Q: What surface of the target does the binder cover?

A: The target is a transposase from Candidatus Marsarchaeota, possibly just one domain of it. The binder, a nanobody, lies across a mostly helical surface with adjoining loops, where charged and polar side chains surround a few hydrophobic ones. Every structure and outcome here is a model's prediction, with no experiment behind it.

Q: Here are the sequences, numbered straight along each chain without an antibody numbering scheme.

Target: MGVLETQLEVACKLYNTLLHAEQEEYEKNKHSMSRNEFRQLALDLRRRNPEFQALHSQVTQQVAERF

Starting binder: QVQLQESGGGLVMTGGSLRLSCAVSGRTYGIFFRAWFRQAPGKEREFVSGMNWFDGTTYSADSVKDRFTISRDKTKNTVYLQMNSLKPEDTAVYYCAASLIVGAPGVDEVDFFDYWGQGTQVTVSS

Modelled complex:
């Protein structure tokens, strides 16, 4: 148990949050979000949601890039 | 950027009804909460009703929960406020608000919201 497991849990939650946003956007607007849009959303989510601030901003962007 | 545009305000007699609409344009994704606030002259902006956009859970101020209903149309990316049994004390500028915050605690606070519309005037006359 430790920092790595906490980082992984937060990264997974961020990933799922991004996935929900992408699914909603595609369902409504038929818009597939670009890599830059995912990156920007991930950084916005980190800024506004303390639970995501456990991730360093570089790691946050790496989660977004998996899309 | 996220842009919010309210519509449906106007002048109405006591006891009447109005439906406010708020559409999202520009950046349309990553908005997890939407709400209505209002501000009467000389008063602080106050929470009216809000919702979790994805699961549909709603939150309303006690003063309006029996008369006002928040709803959504996901296909139009629009949130509504149905206002019934209107009273003169409901007179205010009504603002649409949206948030990047993903959890509900604090949804009734101004600082919870990241994006705001320009407001629409609702005037209830005797």
């Amino acid at each position: 148990m430790g920092v790595l497991e906490t980082q992984l849990e937060v990264a997974c939650k961020l990933y799922n949050t991004l996935l929900h946003a992408e699914q909603e956007e595609y369902e409504k607007n038929k818009h597939s979000m670009s890599r830059n849009e995912f990156r920007q959303l991930a950084l916005d989510l980190r800024r506004r949601n303390p639970e995501f601030q456990a991730l360093h901003s570089q790691v946050t962007q790496q989660v977004a890039e998996r899309f | 950027q996220v842009q919010l545009q309210e519509s449906g305000g106007g002048l109405v007699m006591t006891g009447g009804s109005l439906r406010l609409s708020c559409a999202v344009s520009g950046r349309t994704y990553g908005i997890f909460f939407r709400a209505w606030f209002r501000q009467a002259p000389g008063k602080e902006r106050e929470f009216v009703s809000g919702m979790n956009w994805f699961d549909g859970t709603t939150y309303s101020a006690d003063s309006v929960k029996d008369r006002f209903t928040i709803s959504r149309d996901k296909t139009k990316n629009t949130v509504y406020l149905q206002m019934n049994s209107l009273k003169p004390e409901d007179t205010a500028v009504y603002y649409c608000a949206a948030s990047l915050i993903v959890g509900a605690p604090g949804v009734d606070e101004v600082d919870f919201f990241d994006y705001w519309g320009q407001g629409t005037q609702v005037t209830v006359s005797s």

Each step makes a swap in the binder and is compared with the parent sequence, the best design up to then. What does F54S do?

A: Phe54, in CDR2, rests against the target's Glu24. Predicted affinity stays about level with the swap. Serine touches the target's His20 and hydrogen-bonds to it, perhaps making up for the lost ring contact. The parent sequence keeps Phe54.

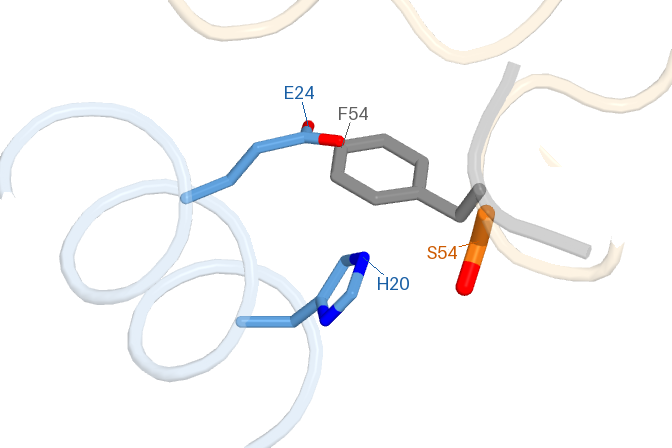
F54S beside the target's His20 and Glu24, with the old side chain gray, the new one orange and target residues blue. Only one of the repeated predictions is pictured each time, with dashes for its possible hydrogen bonds; the description keeps to bonds found in a majority of the models.

Q: What about D114W, in CDR3?

A: Asp114 lies against the target's Arg48 and forms a salt bridge with it. The swap is predicted to be harmful and is dropped. The model cannot place this variant reliably, so its contacts are unknown. A bulky, neutral tryptophan cannot pair charges with arginine, which plausibly explains the loss.

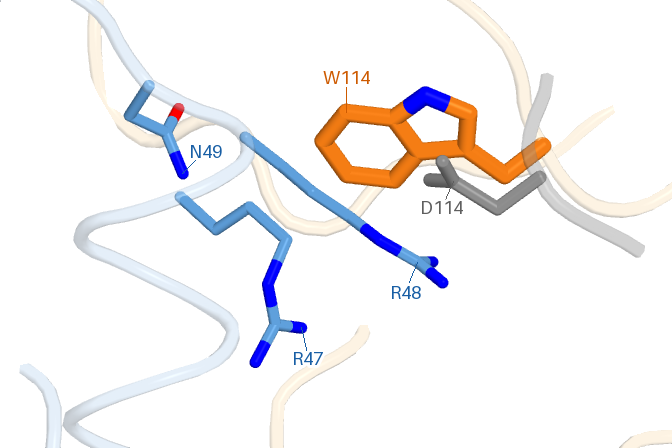
D114W with the target's Arg47, Arg48 and Asn49.

Q: And F32S, in CDR1?

A: Phe32 sits against the target's Thr17 and Leu45. With serine there, the binder is less likely to bind, by the model, and no dependable pose emerges. A small polar side chain probably leaves this partly hydrophobic patch uncovered. Phe32 stays.

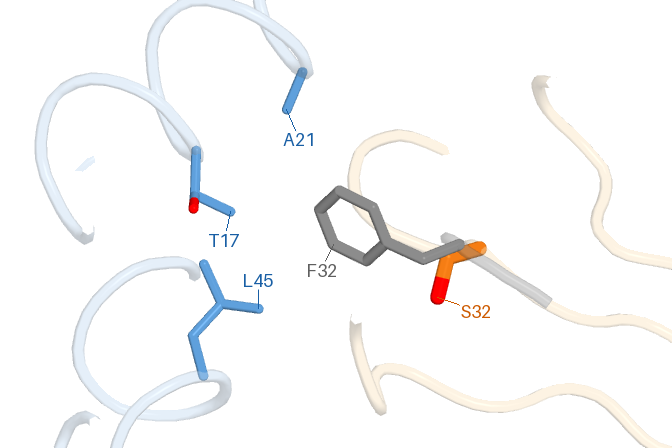
F32S near the target's Thr17, Ala21 and Leu45.

Q: How does F113Y fare?

A: Phe113, in CDR3, only grazes the target's Arg48. The swap is predicted to be harmless but no real help. Tyrosine makes the same glancing contact, and its added hydroxyl seems to find no partner on the target. The parent sequence is unchanged.

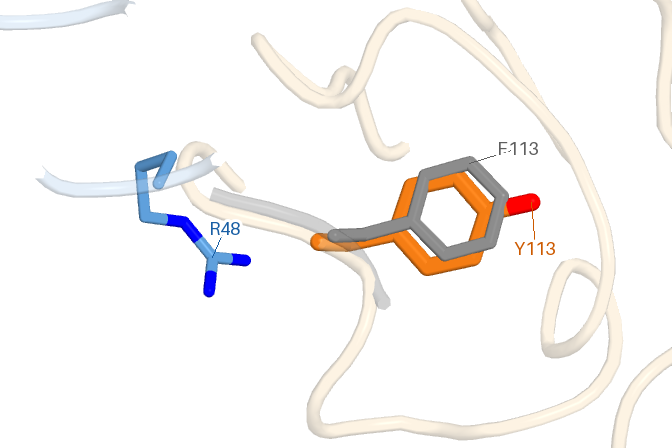
F113Y beside the target's Arg48.

Q: What happens with I101R?

A: Ile101, also in CDR3, leans on the target's Arg48. Predicted affinity rises, and the swap is carried forward. Arginine keeps that contact and adds a hydrogen bond to the backbone of Arg48, despite bringing two positive charges close together. Elsewhere, the binder's Phe54 meets the target's His20 and its Val102 meets Phe52, while its Thr28 loses a hydrogen bond to Glu25. The benefit may come from this resettling as much as from the arginine itself.

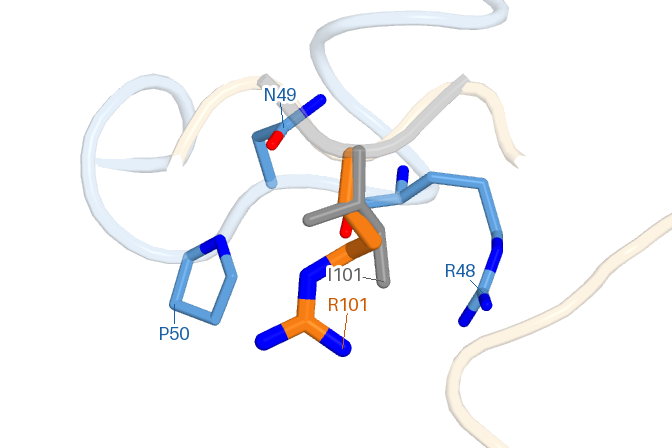
I101R with the target's Arg48, Asn49 and Pro50.

Q: What does G30Y do in CDR1?

A: Gly30, with no side chain, just brushes the target's Ala21 and Leu41. The swap brings a predicted gain and joins the parent sequence. Tyrosine lies against the target's Leu41 and Asp44 and hydrogen-bonds to Asp44, so it appears to fill an empty space with a ring and a well-placed polar tip.

The binder's Phe32 also gains contact with the target's Ala21, and its Trp53 with Glu24. In exchange, the binder's Arg27 loses its salt bridge to Asp44, and its Tyr29 no longer touches Leu41.

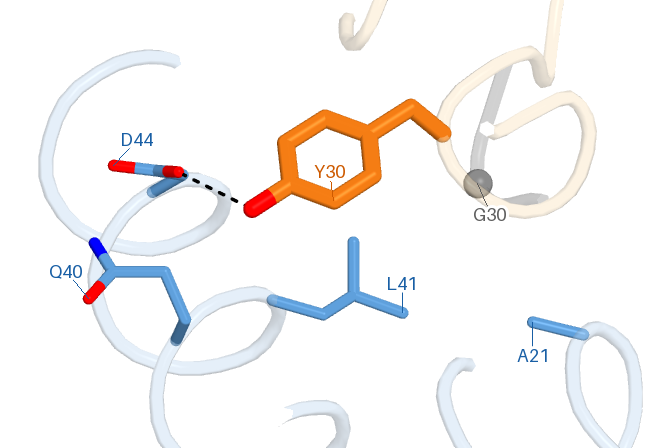
G30Y among the target's Ala21, Gln40, Leu41 and Asp44.

Q: What about Y29F, next door?

A: Tyr29 rests against the target's Glu25 and Met33. Predicted affinity falls sharply, and the swap is discarded. The model finds no trustworthy placement for the variant. Only a hydroxyl is removed, and Tyr29 shows no hydrogen bond to the target, so the contacts do not explain why this parent sequence is so sensitive.

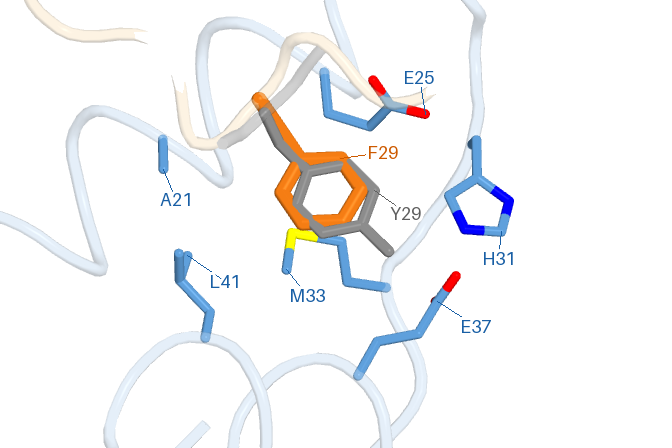
Y29F with nearby target residues, including Glu25, His31, Met33 and Glu37.

Q: And Y29V?

A: This replaces the same tyrosine, with its contacts to the target's Glu25 and Met33. The result is a large predicted loss, so Tyr29 stays. Valine still touches both residues and adds the target's Ala21, while the binder's Trp53 loses its close fit against Glu24. Reaching the same neighbors is apparently not enough here.

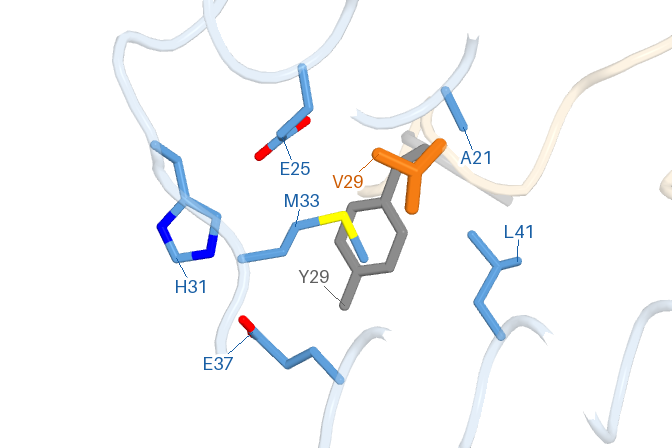
Y29V near the target's Ala21, Glu25 and Met33.

Q: How about Y29N?

A: Again the ring lying against the target's Glu25 and Met33 is replaced. The binder becomes far less likely to bind, by the model, and its pose is uncertain. Aromatic, branched and small polar substitutes all fare poorly, which suggests that this parent sequence depends on the particular fit of tyrosine. It keeps Tyr29.

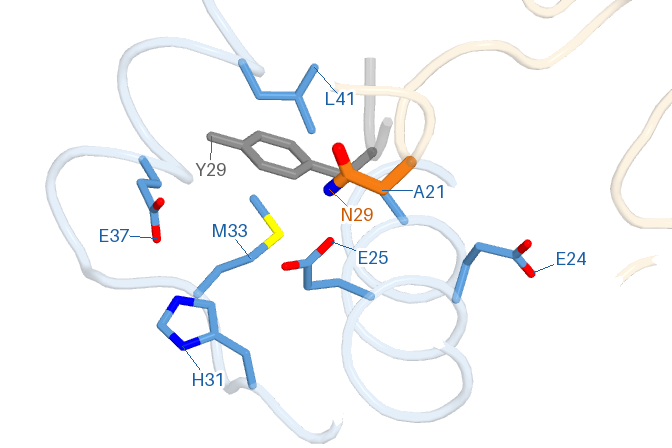
Y29N with surrounding target residues, including Glu24, Glu25 and Met33.

Q: What does Y30F do?

A: Tyr30 touches the target's Leu41 and Asp44 and hydrogen-bonds to Asp44. The swap is predicted to be very harmful and is not kept. Phenylalanine holds on to Leu41 alone. The binder's Leu100 also lets go of Asp44, and its Trp53 loosens from the target's Glu24. New contacts elsewhere, including a salt bridge from the binder's Arg27 to the target's Glu37, do not compensate. Since the side chains differ only by a hydroxyl, the bond to Asp44 is probably much of tyrosine's value.

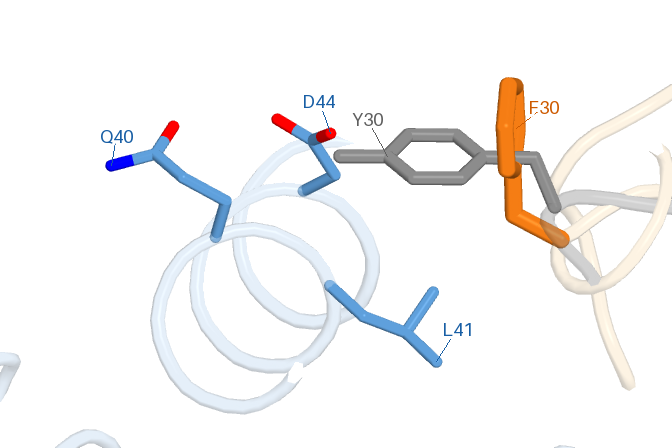
Y30F beside the target's Gln40, Leu41 and Asp44.

Q: What comes of F112E, in CDR3?

A: Phe112 hydrogen-bonds through its backbone to the target's Arg48. Predicted affinity falls steeply, and Phe112 stays. Glutamate preserves the backbone bond and even adds a salt bridge to Arg48. However, the binder's Asp114 no longer fits closely against that arginine, nor its Trp53 against the target's Glu24, though some contacts form elsewhere. Perhaps the ring supports the shape of CDR3, or another acid crowds the binder's Asp111 and Asp114.

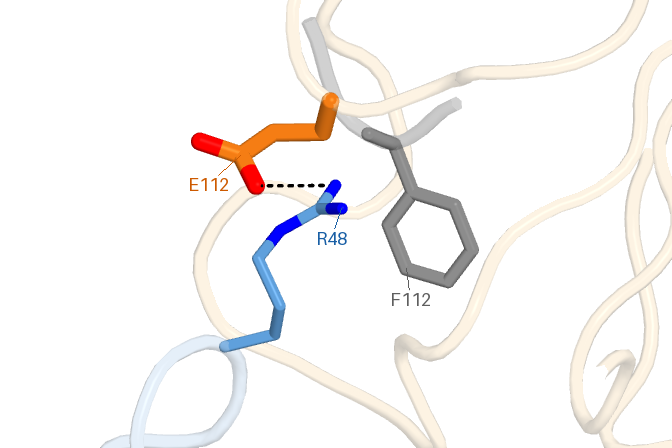
F112E beside the target's Arg48.

Q: And W53S, in CDR2?

A: Trp53 lies against the target's Glu24 and hydrogen-bonds to it. The swap makes the binder more likely to bind, by the model, and enters the parent sequence. Serine only skims the target's His20, and the binder's Phe54 also leaves Glu24. Meanwhile, the binder's Thr28 and framework Asn77 gain hydrogen bonds to the target's Asn29, and its Tyr29 reaches His31. Removing the bulky ring may let the binder settle closer to that target loop.

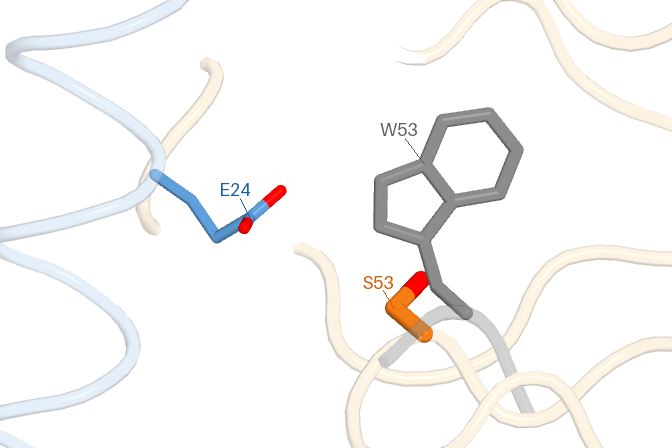
W53S near the target's Glu24.

Q: What does Y29F do in this parent sequence?

A: Tyr29 now touches the target's Glu25, His31, Met33 and Glu37. This time predicted affinity hardly moves, and the parent sequence keeps tyrosine. Phenylalanine makes all the same contacts. The swap that is so costly alongside the binder's Trp53 is tolerated alongside Ser53, possibly because the ring is now seated well enough to do without its hydroxyl. An outcome in one background need not hold in another.

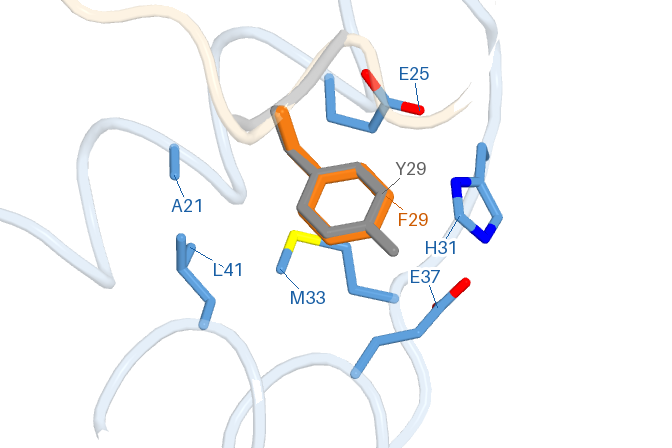
Y29F in the Ser53 binder, with target residues including Glu25, His31, Met33 and Glu37.

Q: How does F54G turn out?

A: Phe54 now rests against the target's His20. Removing its side chain is predicted to be harmless, with no clear gain, so the swap is not adopted. Glycine makes only faint contact with His20. Together with the serine result, this suggests that the ring contributes little.

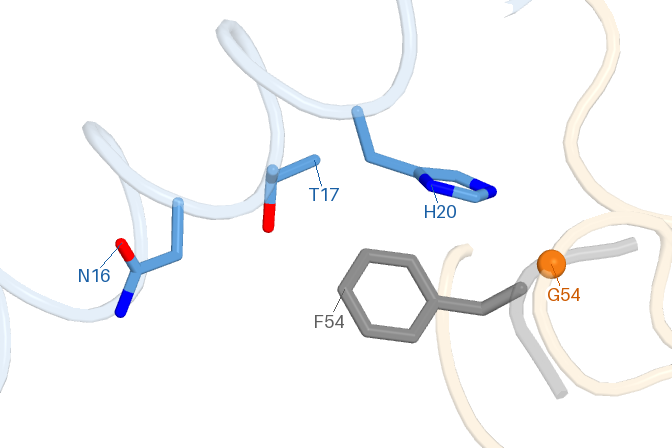
F54G near the target's Asn16, Thr17 and His20.

Q: What about T28A, in CDR1?

A: Thr28 hydrogen-bonds to the target's Glu25 and Asn29 in this parent sequence. The swap gives a large predicted loss and is set aside. The model yields no reliable pose. Alanine has no hydroxyl for side-chain hydrogen bonds, so it probably removes an anchor for CDR1.

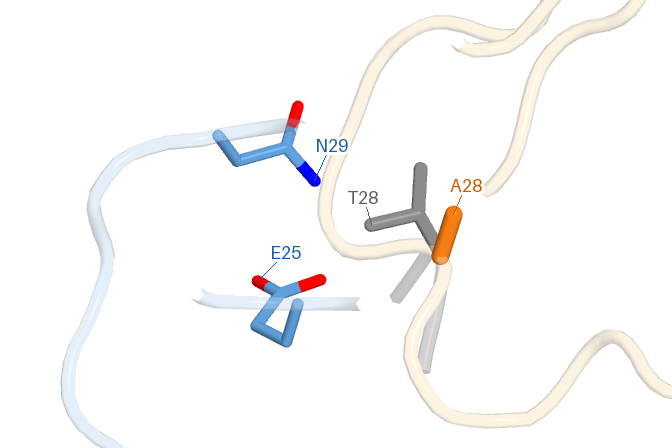
T28A beside the target's Glu25 and Asn29.

Q: And L100Q, in CDR3?

A: Leu100 nestles against the target's Asp44, Leu45 and Arg48, and its backbone hydrogen-bonds to Asn49. With glutamine, the binder is much less likely to bind, by the model, so leucine stays. Glutamine keeps the backbone bond and the Arg48 contact but loses Asp44 and Leu45. Farther off, the binder's Tyr29 leaves the target's His31 and Glu37, and its Asn77 switches its hydrogen bond from Asn29 to Lys28. A polar amide likely suits Leu45 poorly, letting the whole binder shift.

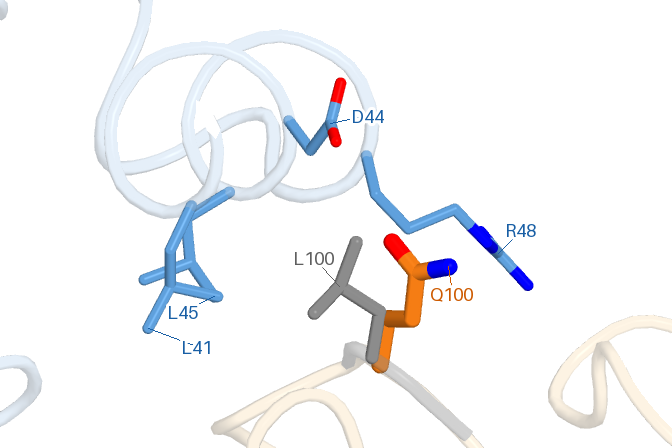
L100Q among the target's Leu41, Asp44, Leu45 and Arg48.

Q: What does R101V do?

A: Arg101 lies against the target's Arg48, like charge beside like charge, and its earlier bond to the target backbone is absent in this parent sequence. Predicted affinity is essentially unchanged, and arginine is retained. Valine also touches Arg48, without the repulsion. Despite the earlier gain over isoleucine, the position does not seem to need a positive charge in this background.

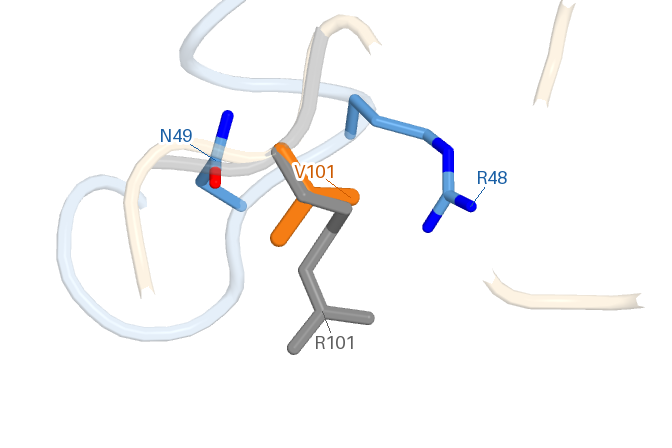
R101V with the target's Arg48 and Asn49.

Q: What happens with F33Y, in CDR1?

A: Phe33 has no consistent contact with the target. The swap is predicted to be very harmful and is left out. Tyrosine makes no lasting contact either, but the binder's Val102 loses its close fit against the target's Asn49, while its Asn77 gains a hydrogen bond to Lys28. These changes hardly explain so large a loss. The hydroxyl may disturb packing within the nanobody that positions its loops.

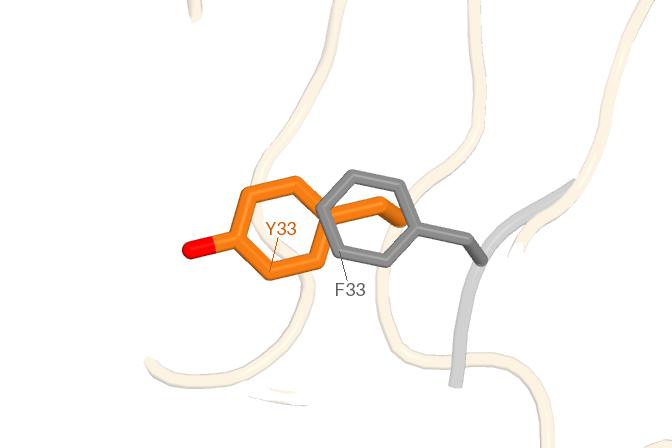
F33Y, with no target residue close enough to be drawn.

Q: Which design is best overall?

A: It is the one carrying I101R, G30Y and W53S. By the model, it is far more likely to bind than the starting binder, and its interface is predicted with confidence.

Final binder: QVQLQESGGGLVMTGGSLRLSCAVSGRTYYIFFRAWFRQAPGKEREFVSGMNSFDGTTYSADSVKDRFTISRDKTKNTVYLQMNSLKPEDTAVYYCAASLRVGAPGVDEVDFFDYWGQGTQVTVSS

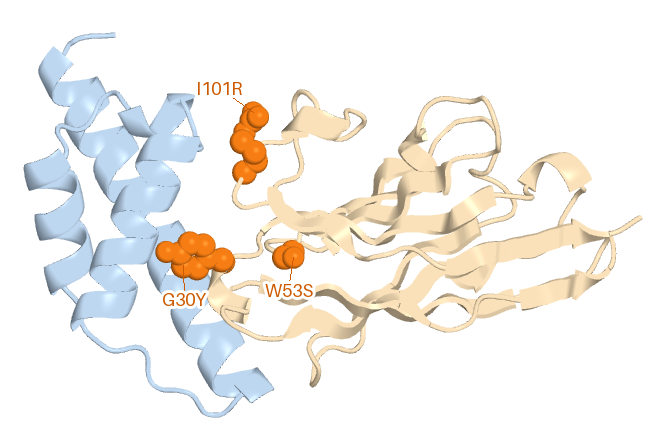
The whole final complex, with the target pale blue, the binder pale orange and the side chains that differ from the start as orange spheres.

Q: What does this target want from a binder?

A: The predictions favor an interface carried by CDR1 and CDR3. In CDR1, they favor threonine at 28 for hydrogen bonds to the target's Glu25 and Asn29, and an aromatic ring at 29 against the target's Glu25, His31, Met33 and Glu37, with tyrosine the safer choice. Position 30 does best with tyrosine, which covers the target's Leu41 and bonds to Asp44. Position 32 favors phenylalanine over the target's Thr17, His20, Ala21 and Leu45.

In CDR3, the model prefers hydrophobic leucine at 100 against the target's Leu45, and aspartate at 114 to pair with its Arg48. The binder's backbone also takes part, bonding to Asn49 from positions 100 and 102 and to Arg48 from 111 and 112. Small serine is favored over tryptophan at 53, while positions 54, 101 and 113 tolerate some variation.

The predictions argue against removing the hydroxyl at binder position 28 or 30, shrinking the ring at 29 or 32, making 100 polar, or trading the acid at 114 for bulk. They also disfavor glutamate at 112, despite its salt bridge, and tyrosine at 33, even though that position makes no steady contact with the target.